# Side-chain changes in a nanobody against a MafI family immunity protein

The target is a MafI family immunity protein from Pseudomonas.

Target sequence: MSRDDVFVEKSLTALLEELESQPEMAIFFASDILGYEDTLSNIREWLEDDGEYGLAYEVMVSLLERFDFKISGKSAVRLLEVGLYFGYKTDLESDRDLDWRT

Starting nanobody, numbered sequentially along the chain: QVQLVESGGGLVQAGGSLRLSCAASGRLFSSAAMGWFRRAPGKEREFVATIDSRGDITHYTDSVKGRFTISRDHAKNTVSLQMNSLRPEDTAVYYCAAGFVFSPDDYSGFYSYWGQGTRVTVSA

The two are predicted to dock like this:
């Protein structure tokens, strides 16, 4: 695991812990499709077991966009840093014909 | 990396049937709810159907209920849309999508991954 991967994993894990501390948000999820606990459990598996940091990042951004989770200013800054890292890496490595926005 | 590739589109007479298929790569497929969307000429993209990550729960837009069936095959990482009793108004580009965040009463949800689409034309 590269130094950049360690920074990304730690930053996203800290944010995930903040989301996990707010179980009252569960009532805003469509639990018949994919509920609060399953959503956060998926993110944890991606971070800890799969190395899917990009997917974890995008889903966490989606959560913050759609739900009124409370997060620390520190976590918000680190999330921006992670997003910049993925944008820089994508620009250097990728063919710009990817189907998904980065 | 997740990729979604649709197939099975084509030209069919009204009253006919088509089966759309969507191949998904990667172990992330098992965690996603999967959906089908369509975009008719001159219209906005609309929700057609969704199936939860386990394959137990399905939802459909009203106009396709009873005619379309969404299913998923976890062993093959595929999701399918069986379309029966097709009508000219079903003409559209159909898109497969994978989503990980959903709100109540909004089964269109937020879908993070999209296929390029497969064209379905239903002639009168």
């Amino acid at each position: 695991m590269s130094r950049d991967d360690v920074f990304v994993e730690k930053s996203l894990t800290a944010l995930l812990e903040e989301l996990e501390s707010q179980p009252e948000m569960a009532i805003f999820f469509a639990s018949d499709i994919l509920g609060y606990e399953d959503t956060l459990s998926n993110i944890r598996e991606w971070l800890e077991d799969d190395g899917e940091y990009g997917l974890a990042y995008e889903v966490m951004v989606s959560l913050l966009e759609r739900f009124d989770f409370k997060i620390s200013g520190k976590s918000a800054v680190r999330l921006l840093e992670v997003g910049l890292y993925f944008g820089y890496k994508t620009d250097l490595e990728s063919d710009r014909d990817l189907d998904w926005r980065t | 990396q997740v990729q979604l590739v649709e197939s099975g589109g084509g030209l069919v007479q009204a009253g006919g049937s088509l089966r759309l298929s969507c191949a998904a790569s990667g172990r992330l497929f098992s965690s996603a709810a999967m959906g089908w969307f369509r975009r008719a000429p001159g219209k906005e993209r609309e929700f057609v159907a969704t199936i939860d990550s386990r394959g137990d729960i399905t939802h459909y837009t009203d106009s396709v209920k009873g005619r379309f069936t969404i299913s998923r095959d976890h062993a093959k990482n595929t999701v399918s849309l069986q379309m029966n009793s097709l009508r000219p108004e079903d003409t559209a580009v159909y898109y497969c999508a994978a989503g990980f965040v959903f709100s109540p009463d909004d089964y269109s949800g937020f879908y993070s991954y999209w296929g390029q689409g497969t064209r379905v034309t239903v002639s009168a």

All structures and effects on binding described here are computational predictions, not measurements.

## Candidate 1: F100L

In silico, F100L should leave affinity for the target about where it is. In the binder's CDR3 loop, F100 rests against target W46, L55 and V59, and leucine reaches the same hydrophobic group. Elsewhere, binder H59 stops packing against target I33, and binder D106 loses its salt bridge to target R66, at no evident cost. The starting design remains the baseline, the best design so far.

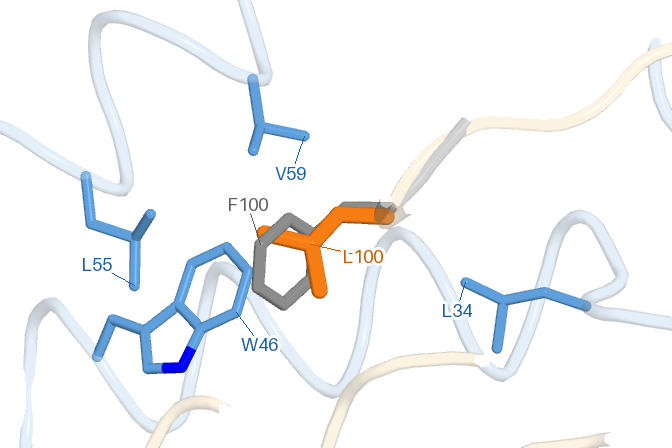
F100L beside target L34, W46, L55 and V59, with the old side chain gray, the new one orange and target residues blue. Throughout, dashed lines are the polar contacts of just the one model drawn; a bond that most other predictions lack is treated as absent in the text.

## Candidate 2: G99R

For the binder carrying G99R, predicted association with the target is disfavored relative to the baseline. G99, in CDR3, only grazes target L34, and the arginine variant cannot be placed reliably on the target. The loop may need glycine's small size or backbone freedom, though no contact establishes this. G99 stays.

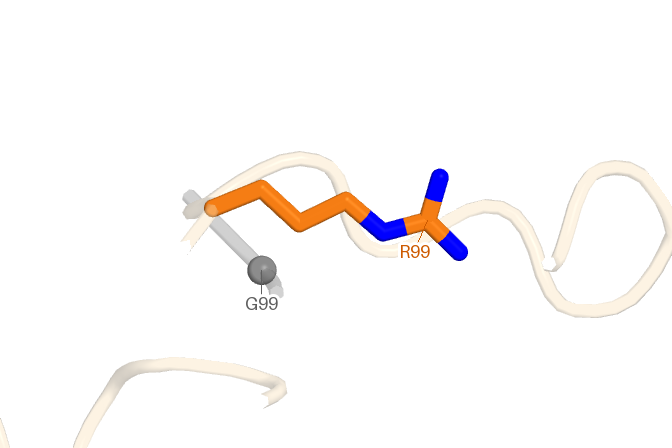
G99R in the binder, with no target residue near enough to be drawn.

## Candidate 3: V101Y

The computed binding call for V101Y is a loss. In CDR3, V101 sits against target L63 and F67, a nonpolar pair well suited to valine. The tyrosine variant has no dependable modelled arrangement, so a poor fit for its hydroxyl-bearing ring is only a possibility. The change is dropped.

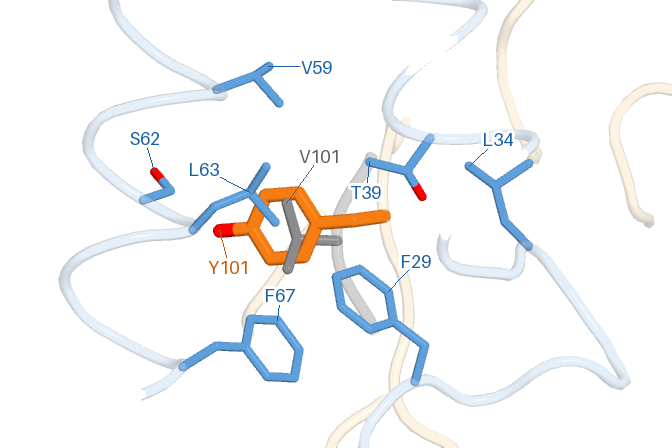
V101Y among target residues including V59, S62, L63 and F67.

## Candidate 4: F102H

Following F102H, predicted binding to the target is reduced. F102, also in CDR3, makes a backbone-to-backbone hydrogen bond with target A30 and lays its ring against target I33. With histidine, the binder's position becomes uncertain. Histidine could offer the same backbone bond, so its smaller, more polar ring is the likelier problem. F102 is retained.

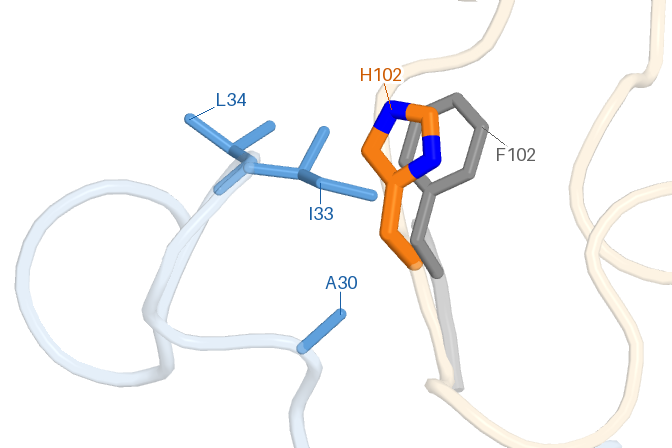
F102H next to target A30, I33 and L34.

## Candidate 5: P104R

P104R is predicted to render the binder far more potent at binding the target. Proline at this CDR3 position lies against target F28, F29 and A30. Arginine keeps the packing with F28, bonds backbone to backbone with it, and also hydrogen bonds to the backbone of target I27.

Proline has no backbone NH to donate, so replacing it plausibly lets the loop pair with the target's main chain. How much depends on arginine specifically is untested. P104R enters the baseline.

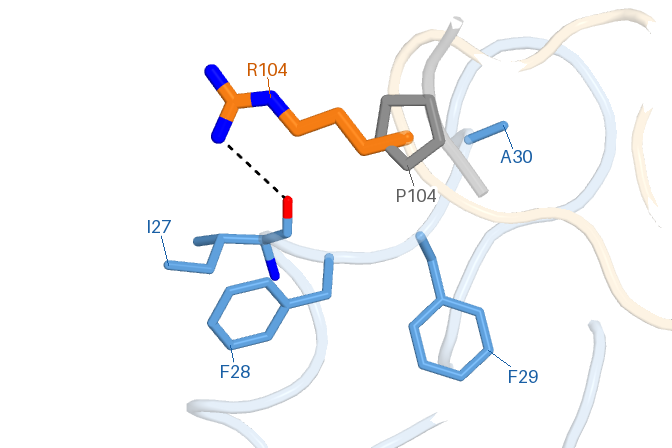
P104R alongside target I27, F28, F29 and A30.

## Candidate 6: A33G and F102K

In silico, A33G with F102K should lower affinity sharply. In the baseline, A33 in CDR1 only brushes target I33, while binder F102 covers target I33 and L34. No trustworthy complex emerges for the variant. Lysine would bring a charge to a hydrophobic patch, and glycine might loosen CDR1, but their effects cannot be separated. Neither is kept.

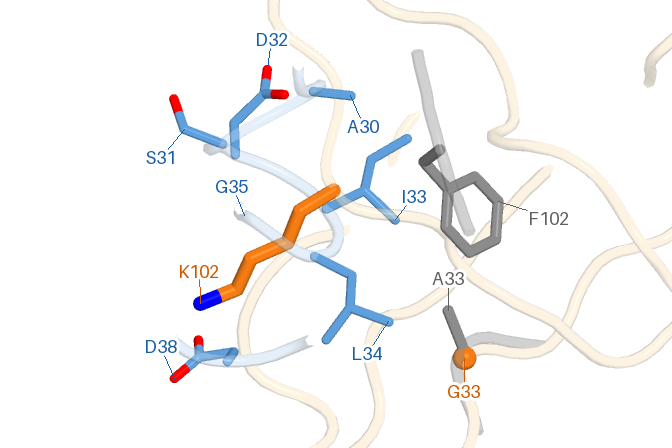
F102K and A33G laid onto the baseline's pose, near target residues including A30, D32, I33 and L34.

## Candidate 7: F102V

With F102V, modelled association is strongly disfavored relative to the baseline. Valine preserves the backbone bond to target A30 and touches A30 and I33, but it does not reach target L34. Binder F110 also loses contact with target S62. Since the backbone bond survives, the result suggests that position 102 needs phenylalanine's broad ring as well as its hydrophobicity. The baseline stands.

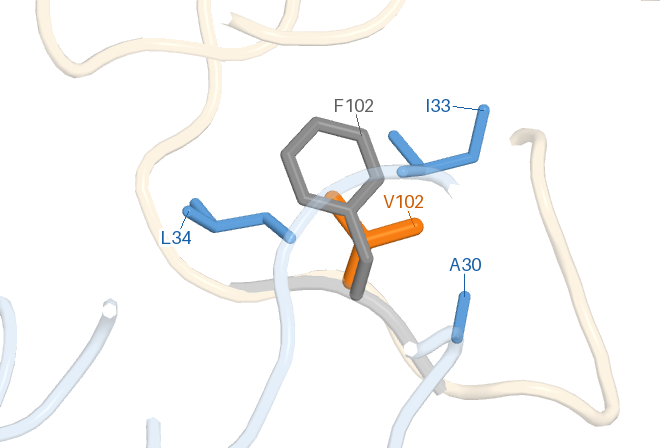
F102V with target A30, I33 and L34.

## Candidate 8: F110E

The predicted binding call for F110E is essentially no change. In CDR3, F110 leans on target S62 and R66. Glutamate gives up S62 but stays against R66 and forms a salt bridge with it. Packing also lapses between binder H59 and target I33, and between binder Y113 and target L55. The charge pairing may offset these losses, and F110 stays in the baseline.

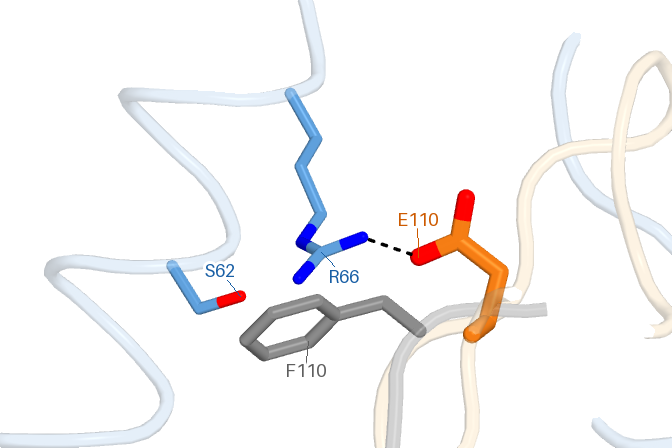
F110E beside target S62 and R66.

## Candidate 9: S112L

Following S112L, computed binding is enhanced. Serine at this CDR3 position has no consistent partner on the target, whereas leucine reaches E58 on a target helix. Although glutamate ends in a charge, its methylene groups offer a surface for nonpolar packing, and the longer side chain probably extends the interface this way. S112L joins P104R in the baseline.

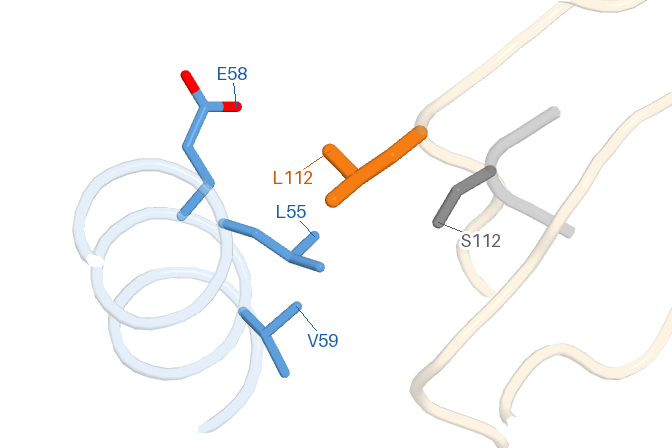
S112L near target L55, E58 and V59.

## Candidate 10: A33V and S103T

Together, A33V and S103T are expected to make the binder more potent than the baseline at binding the target. Where binder A33 hardly reaches target I33, valine settles against both I33 and L34. In CDR3, position 103 contacts target F67 as either serine or threonine. The added hydrophobic packing is a plausible explanation, but neither change is tested alone. Both are carried forward.

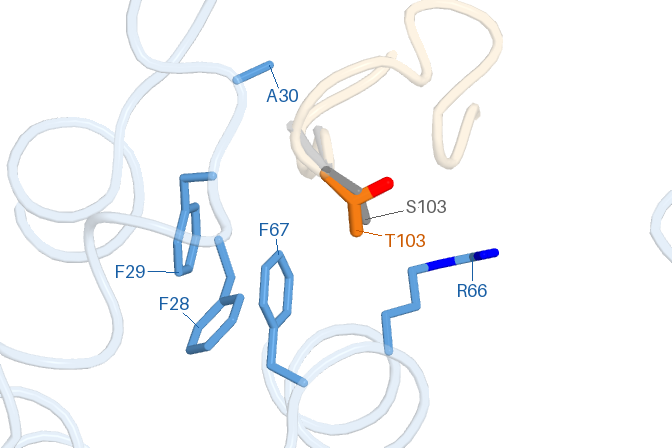
S103T with target F28, F29, A30, R66 and F67.

## Candidate 11: V33D

In silico, V33D should greatly lower affinity. It removes the valine that fits against target I33 and L34, and the binder no longer takes up a well-defined position. Aspartate would probably have to shed water beside these nonpolar side chains without a compensating partner for its charge. V33 stays.

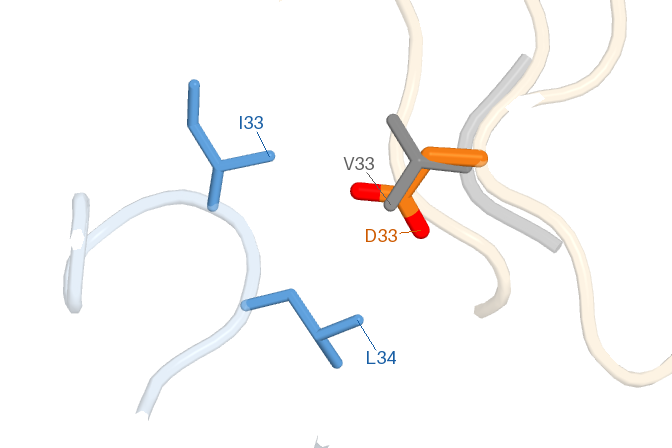
Binder change V33D beside target I33 and L34.

## Candidate 12: R27N and V101W

For the binder carrying R27N and V101W, predicted association is on par with the baseline. In CDR1, R27 lies along target D50 and E52, hydrogen bonding to the D50 backbone and forming a salt bridge with E52. Asparagine scarcely reaches either.

Tryptophan at 101 keeps target L63 and F67, adds packing with S62 and R66, and hydrogen bonds to S62. Binder S31 gains a backbone hydrogen bond to target N42, and binder T103 picks up target R66 as binder F110 loses it. Gains in CDR3 may cancel losses at position 27, or both changes may matter little. Neither is adopted.

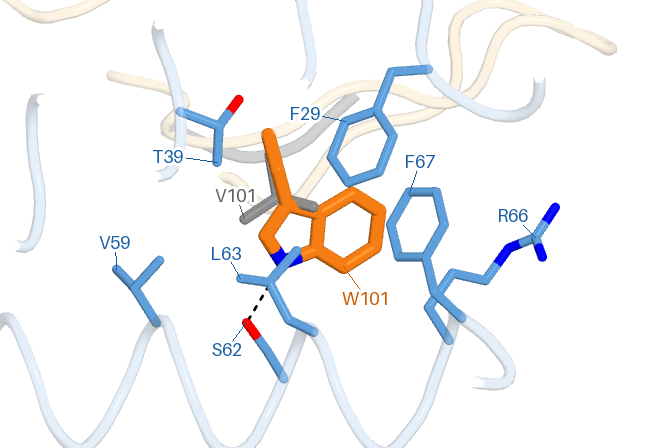
V101W among target residues including S62, L63, R66 and F67.

## Candidate 13: F100L

On the current baseline, the computed binding call for F100L is a loss. Leucine still meets target W46 and V59 but no longer L55, and binder L28 loses its contact with L55 too. In candidate 1, the same change kept L55 and made little difference. Phenylalanine may cover this patch more dependably, so tolerance in one background need not transfer to another. F100 is retained.

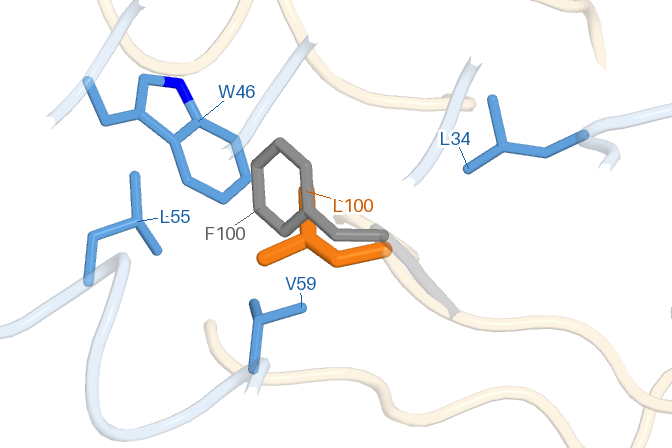
F100L with target L34, W46, L55 and V59.

## Candidate 14: F110L and L112H

Following F110L and L112H, modelled binding is about unaltered. Leucine at 110 preserves the packing against target S62 and R66. Histidine at 112 trades target E58 for contact with V59 and a hydrogen bond to S62, while binder D106 gains a salt bridge to target R66. This stretch of CDR3 seems to have several comparable ways to meet the helix. The baseline is unchanged.

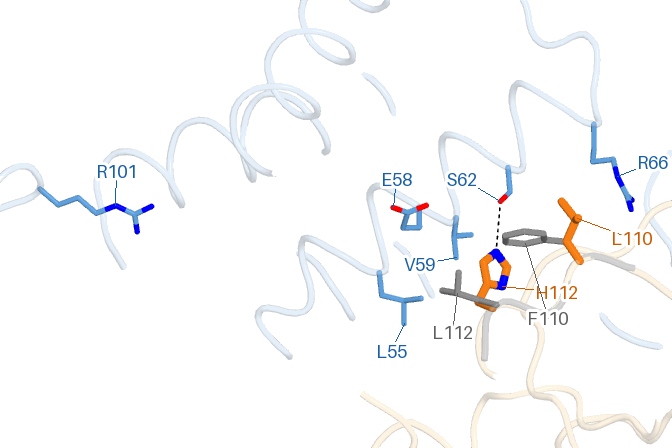
L112H and F110L near target residues including E58, V59, S62 and R66.

## Candidate 15: R27Y and V101Y

R27Y with V101Y is predicted to leave the binder far less potent at binding the target. Binder Y27 stays against target D50 and E52 and hydrogen bonds to E52, but the salt bridge and the bond to the D50 backbone are gone. Binder Y101 keeps target L63 and F67 and adds packing and hydrogen bonds with S62 and R66. Binder S31 also gains a hydrogen bond to target W46.

These contacts do not explain so large a drop. V101Y was unfavorable alone in candidate 3, which makes it a suspect, but R27Y may contribute. Both are discarded.

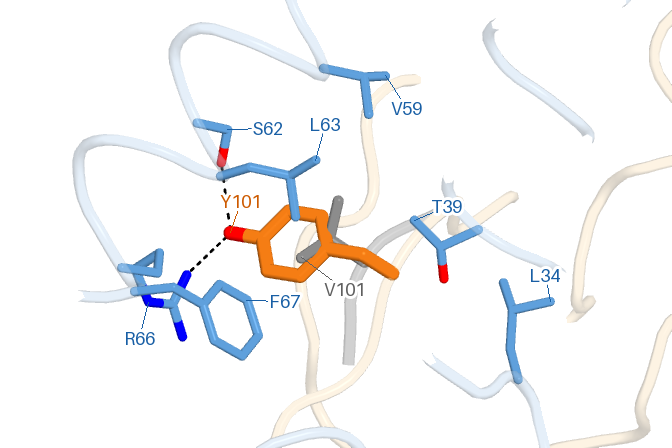
V101Y surrounded by target residues including S62, L63, R66 and F67.

## Candidate 16: T103A

In silico, T103A should not appreciably alter affinity. Alanine touches target F67 just as threonine does, so threonine's hydroxyl and branching appear dispensable. This hints that A33V mattered more in candidate 10, although alanine is not the original serine and the comparison is indirect. T103 remains.

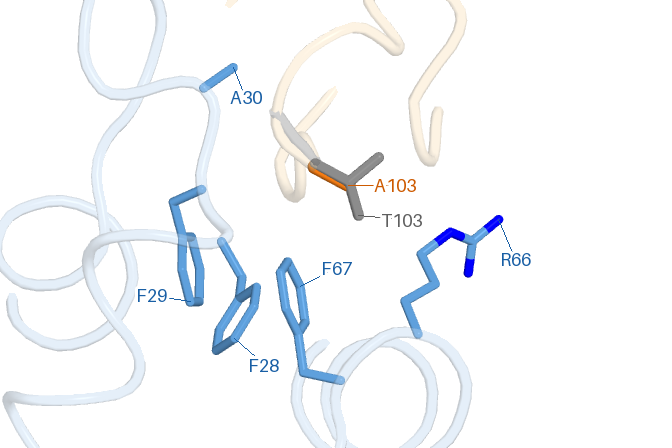
T103A beside target F28, F29, A30, R66 and F67.

## Candidate 17: T103E and Y111Q

For the binder carrying T103E and Y111Q, computed association is heavily disfavored. In the baseline's CDR3, T103 contacts target F67, while Y111 has no persistent target partner. The variant's placement is too uncertain to read contacts from. A charge beside F67 could be costly, or Y111 could support the loop's shape from within the binder. The pair cannot distinguish these explanations, and neither change is kept.

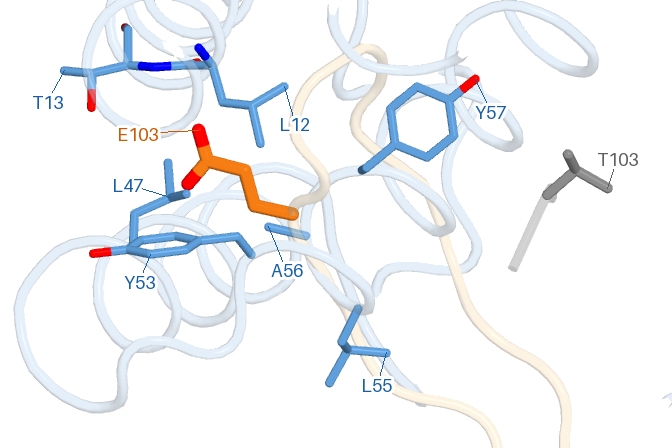
T103E laid onto the baseline's pose, with target residues including L47, Y53, L55 and Y57.

## Candidate 18: V101I

The predicted binding call for V101I is no real change. Isoleucine retains target L63 and F67, and its extra carbon brings it against V59 and S62 as well. The site appears to have room for a larger aliphatic side chain without rewarding it. V101 stays.

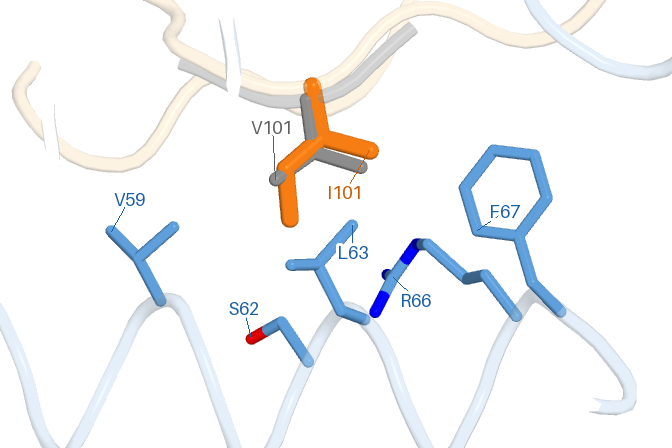
V101I with target V59, S62, L63, R66 and F67.

## The best design and what the target wants

The best design is candidate 10, which carries A33V, S103T, P104R and S112L. It is predicted to bind far better than the starting nanobody, and its interface is modelled with confidence.

Final sequence: QVQLVESGGGLVQAGGSLRLSCAASGRLFSSAVMGWFRRAPGKEREFVATIDSRGDITHYTDSVKGRFTISRDHAKNTVSLQMNSLRPEDTAVYYCAAGFVFTRDDYSGFYLYWGQGTRVTVSA

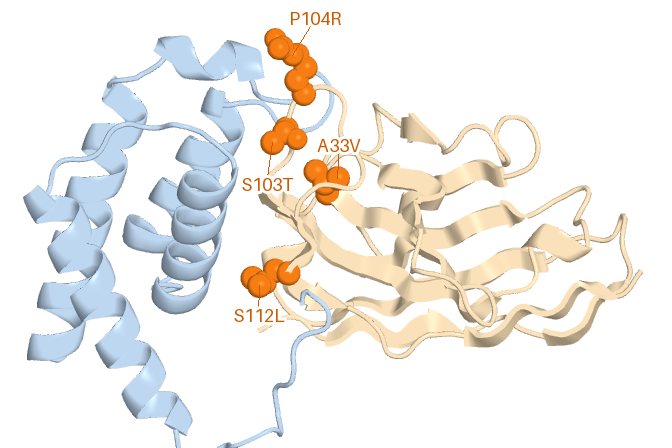
The whole final complex, with the target pale blue, the binder pale orange and side chains that differ from the start as orange spheres.

The predictions favor a hydrophobic center in CDR3. Binder F100 covers target W46, L55 and V59, while binder F102 lies on target I33 and L34 and bonds to the A30 backbone. Phenylalanine is the best-supported choice at both. Between them, valine or isoleucine at 101 suits target L63 and F67. Tryptophan is tolerated there alongside R27N, so bulk alone does not explain why the tyrosine variants fare poorly.

Around this center, the predictions favor arginine at binder position 104, bonding to the backbone of target I27 and F28, and leucine over serine at 112, reaching the target helix. Valine at binder position 33, introduced with T103, suits the target's I33 and L34 patch. Binder position 103 accepts threonine or alanine, and 110 accepts quite different side chains. Binder R27 pairs with target E52, though its worth is never isolated, and the hydrogen bonds from binder H59 and Y107 to target D32 are untested.

The predictions argue against aspartate at binder position 33, arginine at 99, tyrosine at 101, and smaller or more polar residues at 102. Glutamate at 103 is also suspect, on the evidence of a paired change. Overall, they favor well-fitted nonpolar packing supported by backbone hydrogen bonds, and added contacts alone do not ensure better predicted binding.